Target, molybdopterin-guanine dinucleotide biosynthesis protein B from Pseudomonadota: MNPPVVCFVGPSGSGKTTLLEKVVAILSNQGIKVATLKQTHHPVEWDTPGKDTFRMRRAGAAVTLLATPHATFLAQPAAAPQPLEALLPLLPPADLVLAEGFKSSPFPKLAVLRAAHPWNPGDLIHVVALACDLPPSDAPWRHLDINAPAAVAAWLQERLP

Starting antibody Fv: VH: EVQLVESGGGLVQPGGSLRLSCAASGFTFSAYIMHWVRQAPGKGLEWVASIIVPSGKTSYADSVKGRFTISADTSKNTAYLQMNSLRAEDTAVYYCARPGENLRTRIYFLYWGQGTLVTVSS VL: DIQMTQSPSSLSASVGDRVTITCRASQSIIYFLAWYQQKPGKAPKLLIYSATDLQSGVPSRFSGSRSGTDFTLTISSLQPEDFATYYCQQLYSTPYTFGQGTKVEIK

The two are predicted to dock like this:
Amino acid sequence: MNPPVVCFVGPSGSGKTTLLEKVVAILSNQGIKVATLKQTHHPVEWDTPGKDTFRMRRAGAAVTLLATPHATFLAQPAAAPQPLEALLPLLPPADLVLAEGFKSSPFPKLAVLRAAHPWNPGDLIHVVALACDLPPSDAPWRHLDINAPAAVAAWLQERLP
Amino acid sequence: EVQLVESGGGLVQPGGSLRLSCAASGFTFSAYIMHWVRQAPGKGLEWVASIIVPSGKTSYADSVKGRFTISADTSKNTAYLQMNSLRAEDTAVYYCARPGENLRTRIYFLYWGQGTLVTVSS
Amino acid sequence: DIQMTQSPSSLSASVGDRVTITCRASQSIIYFLAWYQQKPGKAPKLLIYSATDLQSGVPSRFSGSRSGTDFTLTISSLQPEDFATYYCQQLYSTPYTFGQGTKVEIK
């Protein structure tokens, strides 16, 4: 059975990353296995230059895996942003997948909105809720308090099968 | 408790017009996408149109573009399909459909109305 | 546009038979595929969503599988109430195209 996927969407400065982090912590503390995805358009080097894994990737390794006593790190080079189809199989079994971004995907969206950074999620397909500080007066979706991540986590949990 | 009831079908001559209605109840109509699907007698299912009710954004099959208009009236919890310049090939049972409410089924056409028959004949 | 090629167009089977229906997408749709059952004079009924997930209230003899762009609906032991027409549909992008349908008839 495929886990449900929810995309947290909103512009830079909307607070979606902060909300997502707090929601993940709450759900994980309740024993829910949460996987996360994020797409960024900025180049990111997250490995330490000079380390063995960094050197192997620079030398052209097709994939590198670092196993530590506490974590496993997998790095797969890509020539371009990977489509969602390529990313989902990389996830271990999970009860829920929370993605940051992917607003154009068919997956359900939780739109994150602050009044200081207004935007209109109405054109997005499958918006299921609005997490906001000041709800728009005519928004049709369920309003969740962006400053109450426990309420957001509970709302998500109630809608799991 | 979720109910979709289509109405407005009937016999119409080629070049004529009809307006179909899909009356919705048991859910927050304004938060959903709504779909129209048709089935010609003895034939398969064909997606016709969709409307994202919150914004009114629409999409159409090429076979109906420019002739059919999907709309929604949130004060009446009703989706509409205005069909103009009707042709014999538009003869079909017309269904409205809605996605499921939970996160897994939200994309797929879970709820269907009973259908309303449109016959385009001289 | 994404074409959904469904096969066979019809089949004859006996109660207790294992029945397999296939659907191929013309491009990747990930797993955004539904299977529907339709009986004469009735609206379609959702059986399988997300290629493999069984809708609530649907008997466990129905199952779905995916291999790339190839999708399969299986009825493990056909029952009298399963004689119907079956459709696949992709929900990845508009137009939300259906397969041509497979009529399952009693032998």
């Amino acid at each position: 059975m495929n886990p449900p996927v929810v995309c947290f969407v909103g512009p830079s400065g909307s607070g979606k990353t902060t909300l997502l982090e707090k929601v993940v912590a709450i759900l994980s503390n309740q024993g829910i296995k949460v996987a996360t995805l994020k797409q960024t358009h900025h180049p990111v080097e997250w490995d330490t230059p000079g380390k063995d894994t960094f050197r192997m990737r620079r030398a052209g390794a097709a994939v590198t895996l670092l196993a530590t006593p506490h974590a496993t790190f997998l790095a797969q080079p890509a020539a371009a942003p990977q489509p969602l189809e390529a990313l989902l199989p990389l996830l271990p079994p999970a009860d829920l997948v929370l993605a940051e971004g992917f607003k154009s995907s068919p997956f359900p969206k939780l739109a994150v909105l602050r009044a200081a950074h207004p935007w209109n999620p109405g054109d997005l397909i499958h918006v299921v809720a609005l997490a906001c500080d000041l709800p728009p007066s005519d928004a049709p979706w369920r309003h969740l308090d962006i400053n109450a991540p426990a309420a957001v986590a509970a709302w998500l949990q109630e809608r799991l099968p | 408790e979720v109910q979709l009831v289509e109405s407005g079908g009937g016999l119409v001559q080629p070049g004529g017009s009809l307006r179909l209605s899909c009356a919705a109840s048991g859910f927050t109509f304004s938060a959903y996408i709504m779909h129209w699907v048709r089935q010609a007698p003895g034939k398969g299912l064909e997606w016709v149109a969709s409307i994202i009710v919150p914004s009114g954004k629409t999409s159409y099959a090429d076979s109906v573009k420019g002739r059919f208009t999907i709309s929604a009236d949130t004060s009446k919890n009703t989706a509409y399909l205005q069909m103009n310049s009707l042709r014999a090939e538009d003869t079909a049972v017309y269904y409205c459909a809605r996605p499921g409410e939970n996160l897994r089924t939200r994309i797929y056409f879970l709820y269907w109305g009973q259908g309303t028959l449109v016959t385009v004949s001289s | 546009d994404i074409q959904m090629t469904q096969s066979p167009s019809s089949l004859s089977a006996s109660v207790g038979d294992r029945v397999t229906i296939t659907c191929r997408a013309s491009q990747s749709i990930i797993y955004f595929l539904a299977w529907y059952q339709q009986k004469p004079g009735k609206a379609p009924k959702l059986l399988i969503y997300s290629a493999t997930d069984l809708q609530s209230g649907v008997p466990s003899r129905f199952s779905g599988s995916r291999s790339g762009t190839d999708f399969t609906l299986t009825i493990s032991s056909l029952q009298p109430e399963d004689f119907a027409t079956y459709y696949c549909q992709q929900l990845y992008s508009t137009p939300y195209t259906f397969g041509q349908g497979t009529k399952v008839e009693i032998k």

The starting design covered the target's termini, E85, and loops around P106, H126 and P140. All structures and effects on binding described here were predicted computationally, not measured. Numbering is sequential along each chain; binder residues are marked heavy or light, and all others belong to the target.

Heavy I33P with heavy R106Y was predicted to be very harmful, leaving no reliable binding mode. Heavy I33 had rested on I125, while heavy R106 had lain against P108, H126 and V128 and hydrogen-bonded to the V127 backbone. Either loss could have been responsible.

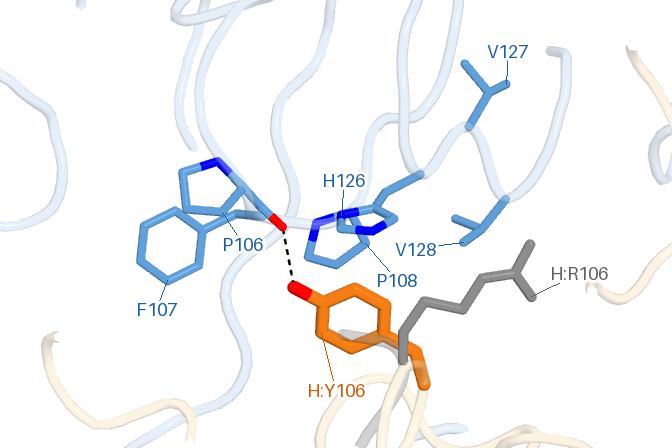
Heavy R106Y near P108, H126, V127 and V128, with the old side chain gray, the new one orange and target residues blue. These views use one predicted model apiece and draw its polar contacts as dashes; the text counts only contacts that most of the models share.

With heavy S30F and light Y31N, computed binding fell sharply and the complex could not be placed with confidence. The former added bulk where serine had grazed P140; the latter removed a ring that had met N2 and F107.

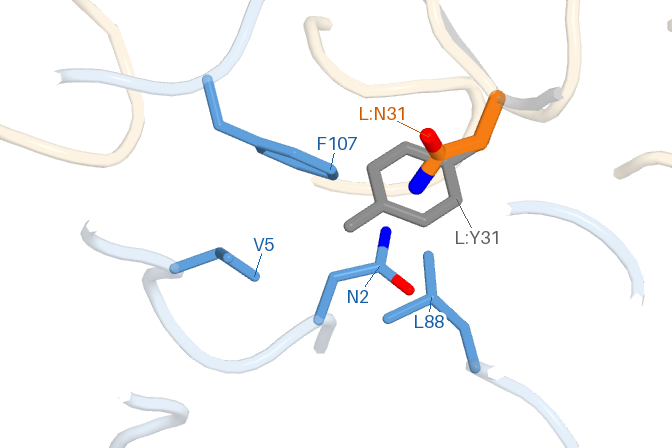
Light Y31N near N2 and F107, overlaid on the earlier design's pose.

Heavy P54W with heavy I107E also underperformed badly in silico, with no dependable pose. Tryptophan may have crowded P140 and W141, where proline had fitted, and glutamate brought a charge to a nonpolar contact with P106.

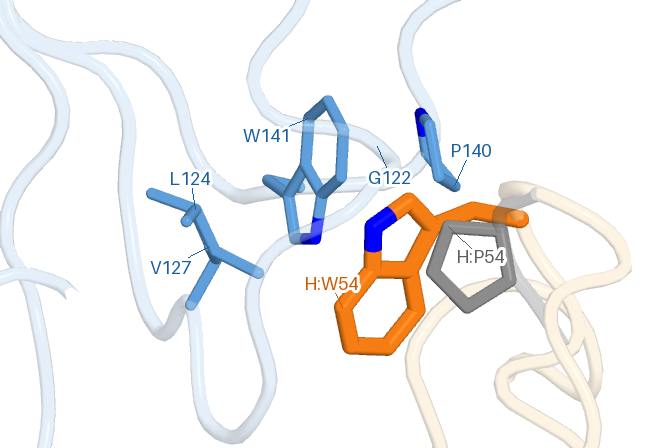
Heavy P54W near G122, P140 and W141.

The modelled interface deteriorated severely with heavy N102E, R104N and I107Y plus light D53V. Heavy R104 had reached M1, P4, P161 and the N2 backbone, a span that asparagine might not cover. The other mutations altered contacts with R159, P106 and M1, and without a credible pose no cause could be singled out.

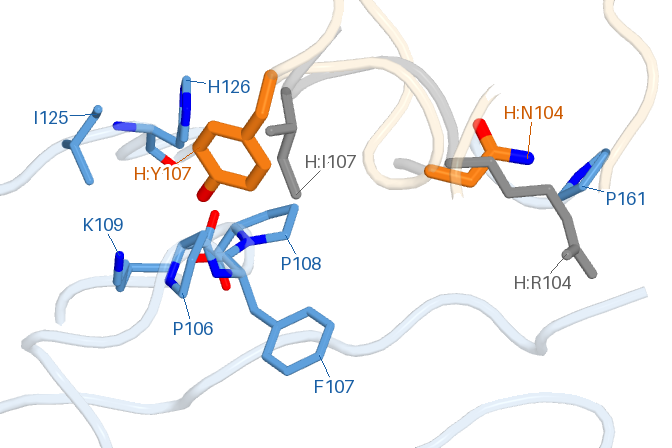
Heavy I107Y and R104N near P106, H126 and P161, overlaid on the earlier design's pose.

Heavy P99E with heavy R104K was predicted to be helpful, and both were carried forward in the new running best. Where proline had made no steady contact, heavy E99 hydrogen-bonded to H126, whose imidazole can donate to a carboxylate. Heavy K104 kept the N2 backbone bond and the contacts with P4 and P161, exchanging M1 for P3. The added bond was a plausible source of the gain, although neither mutation was tested alone.

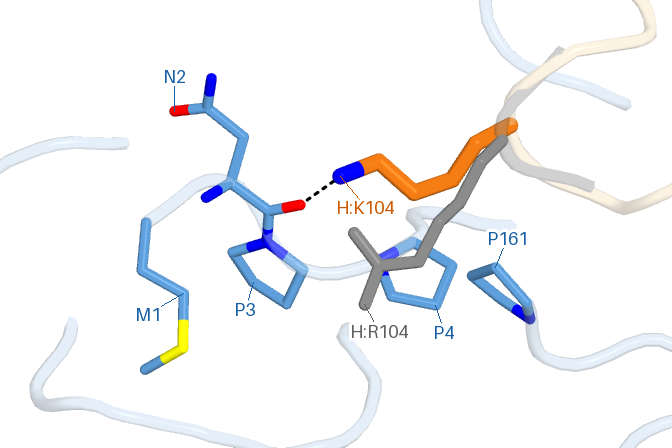
Heavy R104K beside M1, N2, P3, P4 and P161.

Computed binding dropped steeply, leaving no trustworthy pose, with heavy P54F, S55D and N102W plus light S50G. Aspartate replaced a serine hydrogen-bonded to G122 and D123, and might have repelled the latter. Large rings also arrived beside W141 and P161, while the glycine altered a position whose backbone had bonded to N2.

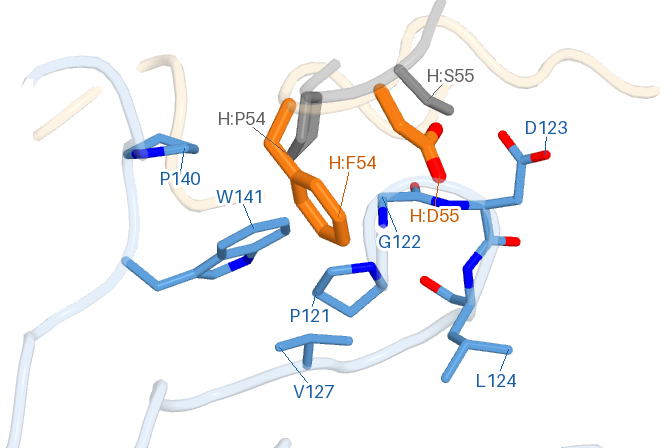
Heavy P54F and S55D near G122, D123, P140 and W141, overlaid on the earlier design's pose.

Heavy P54V and I107N with light I30Y and Y31Q outperformed the running best in silico, and all four were retained. Heavy V54 added G122 to the contacts with P140 and W141. Heavy N107 hydrogen-bonded to H126 and the P106 backbone, using an amide where isoleucine had offered only nonpolar contact. Light Y30 lay against E85 and A86 instead of L84 and E85, and light Q31 still met N2 and F107. The gain belonged to the set, and came despite light S28 losing its bond to E85.

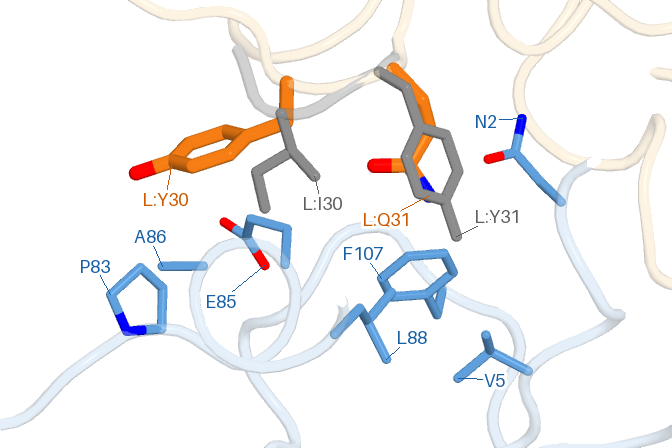
Light Y31Q and I30Y near N2, E85, A86 and F107.

Light F32V with light Y92F was predicted to be harmful. Valine no longer reached P106 or F107, and phenylalanine, lacking the hydroxyl, lost the hydrogen bond to E85 as well as contact with P106. Heavy N107 also lost its bond to the P106 backbone. Both original rings thus appeared to suit this patch.

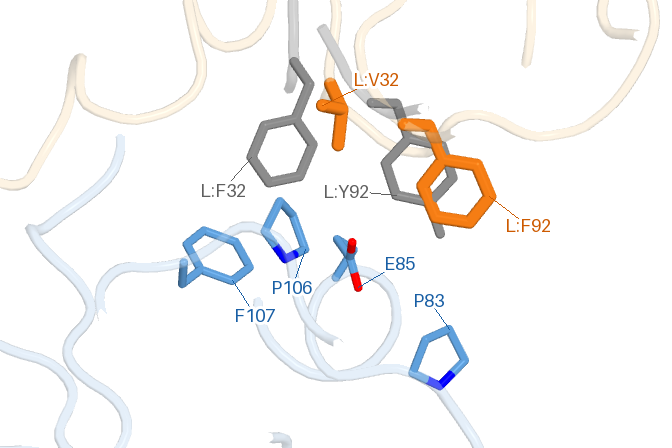
Light Y92F and F32V near E85, P106 and F107.

Heavy K104V with light D53E left computed binding about level, and the running best stood. Valine still touched P4 and P161 but lost the N2 backbone bond. Light E53, longer than the aspartate that had skimmed M1 and N2, formed its own bond to that backbone, possibly compensating.

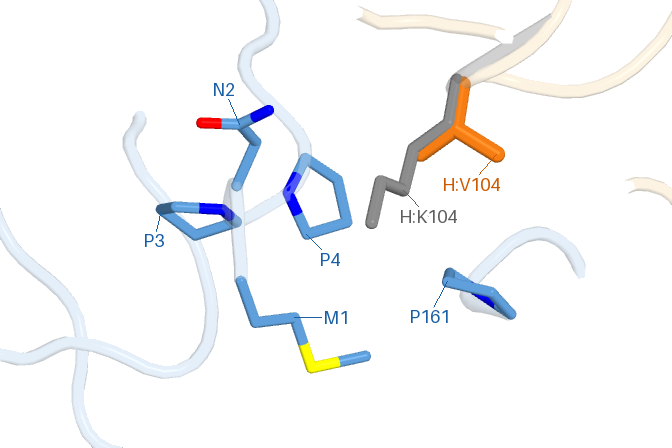
Heavy K104V beside N2, P4 and P161.

Heavy L103H and R106Y with light Y30K and D53S made the modelled interface deteriorate greatly, and no convincing pose remained. Histidine put a polar ring into the largely nonpolar patch of P4, V6, P108 and R159. The arginine bonded to V127 and the tyrosine against E85 and A86 were removed too, so the cause remained unresolved.

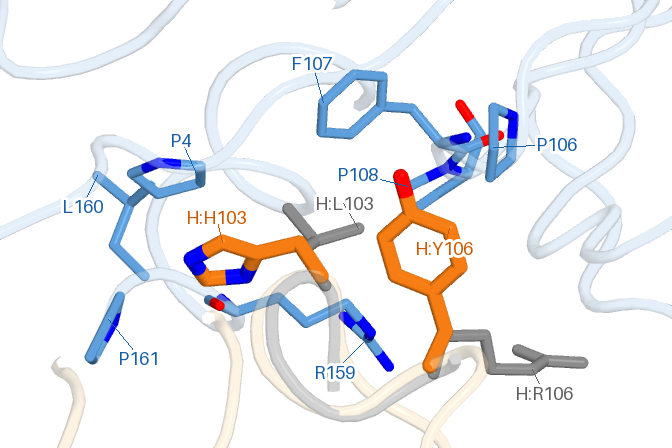
Heavy L103H and R106Y near P4, P108 and R159, overlaid on the earlier design's pose.

Heavy S30G with heavy L103I was predicted to be harmless, but was not adopted. Isoleucine preserved leucine's contacts with P4, V6, P108 and R159, as suits a similarly hydrophobic residue. Glycine only brushed P140, suggesting that the serine side chain contributed little.

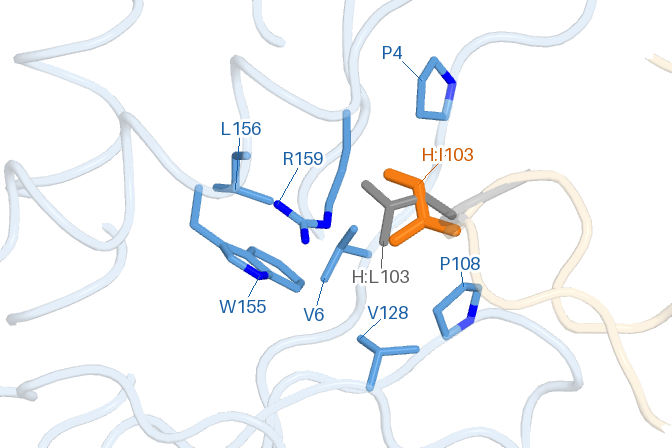
Heavy L103I near P4, V6, P108 and R159.

Computed binding went far down with heavy E99Y and light D53P. Heavy Y99 touched H126 without hydrogen-bonding to it, and heavy R106 lost its bond to the V127 backbone. Light P53 gave up a marginal contact and may have constrained its loop. The result was consistent with a need for polar pairing at H126, without isolating it.

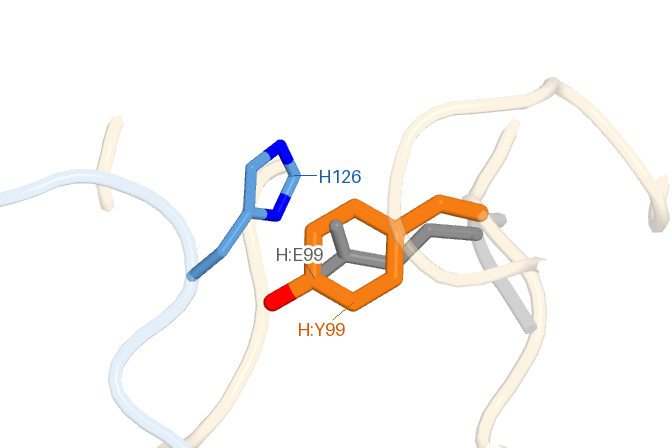
Heavy E99Y beside H126.

Heavy L103N with light Y30I underperformed by a wide margin in silico and yielded no reliable complex. Isoleucine at light 30 had been accommodated in earlier designs, so suspicion fell mainly on the polar asparagine replacing leucine against V6 and P108.

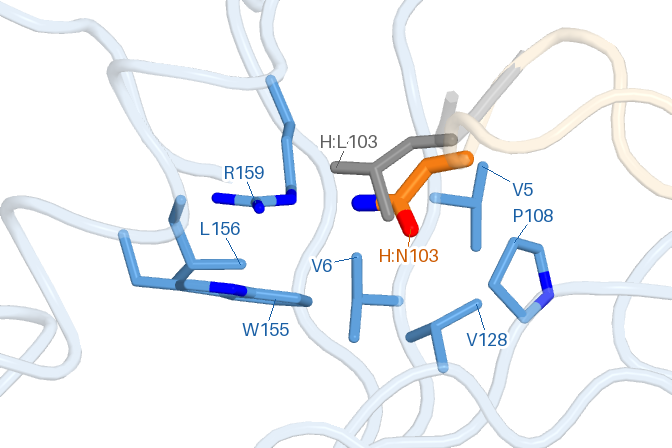
Heavy L103N near V6, P108 and R159, overlaid on the earlier design's pose.

The modelled interface neither improved nor deteriorated appreciably with heavy S30P and L103F, which were not kept. Proline maintained contact with P140. Phenylalanine retained leucine's partners and also reached W155 and L156, so the patch seemed to admit a larger hydrophobe, though the pair brought no net benefit.

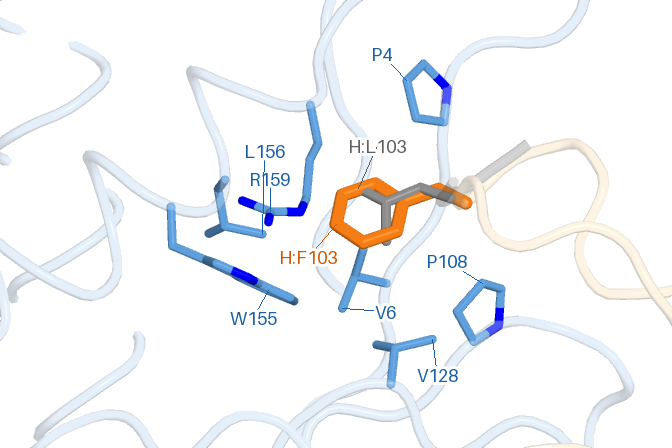
Heavy L103F near V6, P108, W155, L156 and R159.

Heavy I52F with heavy S55A was predicted to be harmful. The ring left I125 for V127 and W141, while alanine could not reproduce serine's hydrogen bonds to D123 and the G122 backbone. Heavy T28 and A31 also lost contact with P140.

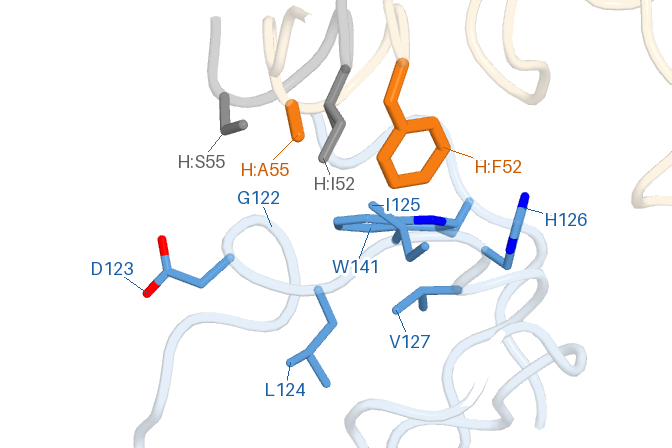
Heavy I52F and S55A near G122, D123, I125, V127 and W141.

With heavy I52Y and light Y92H, computed binding went down. Heavy Y52 met L124 and I125 and gained hydrogen bonds to W141 and the V127 backbone, but heavy I33 lost I125, and heavy T28 and A31 again lost P140. A ring at heavy 52 may therefore have displaced the neighbouring loop. Light H92 kept the E85 bond but gave up contact with P106.

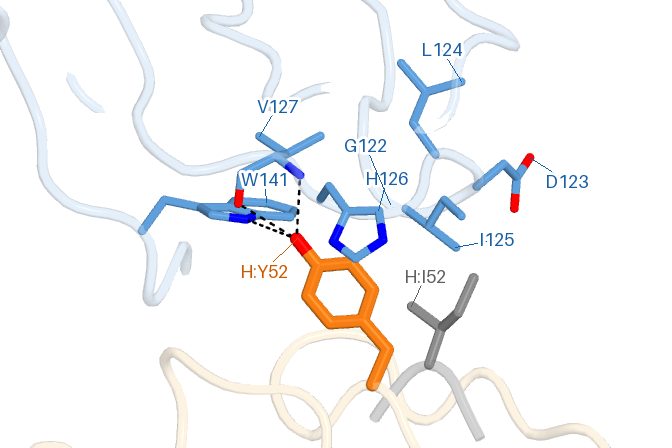
Heavy I52Y near L124, I125, V127 and W141.

The best design overall carried heavy P54V, P99E, R104K and I107N with light I30Y and Y31Q. It far outperformed the starting design in silico, and its interface was predicted with confidence.

Final sequence: VH: EVQLVESGGGLVQPGGSLRLSCAASGFTFSAYIMHWVRQAPGKGLEWVASIIVVSGKTSYADSVKGRFTISADTSKNTAYLQMNSLRAEDTAVYYCAREGENLKTRNYFLYWGQGTLVTVSS VL: DIQMTQSPSSLSASVGDRVTITCRASQSIYQFLAWYQQKPGKAPKLLIYSATDLQSGVPSRFSGSRSGTDFTLTISSLQPEDFATYYCQQLYSTPYTFGQGTKVEIK

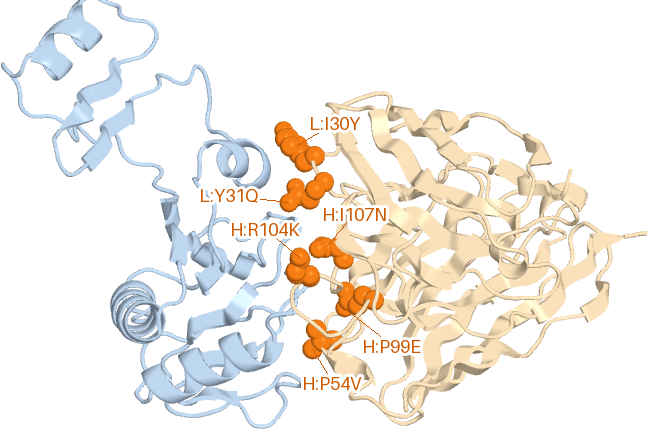
The final complex, with the target pale blue, the binder pale orange and side chains differing from the start as orange spheres.

Although no mutation was tested alone, the predictions favored a hydrophobic side chain at heavy 103 (leucine, isoleucine or phenylalanine) against P4, V6 and P108. Beside it they favored polar partners for H126 and the nearby backbone: glutamate at heavy 99, arginine at heavy 106 and asparagine at heavy 107. The loops around I125 and W141 were best served by isoleucine at heavy 33 and 52, valine at heavy 54, and a serine hydroxyl at heavy 55 for G122 and D123. Around E85, P106 and F107, the preferred residues were light Y30, Q31, F32 and Y92.

Heavy 30 accepted small residues, and heavy 104 accepted lysine or, alongside light E53, valine. The predictions argued against polar residues at heavy 103, aromatic rings at heavy 52, 54, 99 or 106, and loss of the hydroxyls at heavy 55 and light 92. Additional contacts did not necessarily raise computed binding, particularly when neighbouring ones were lost.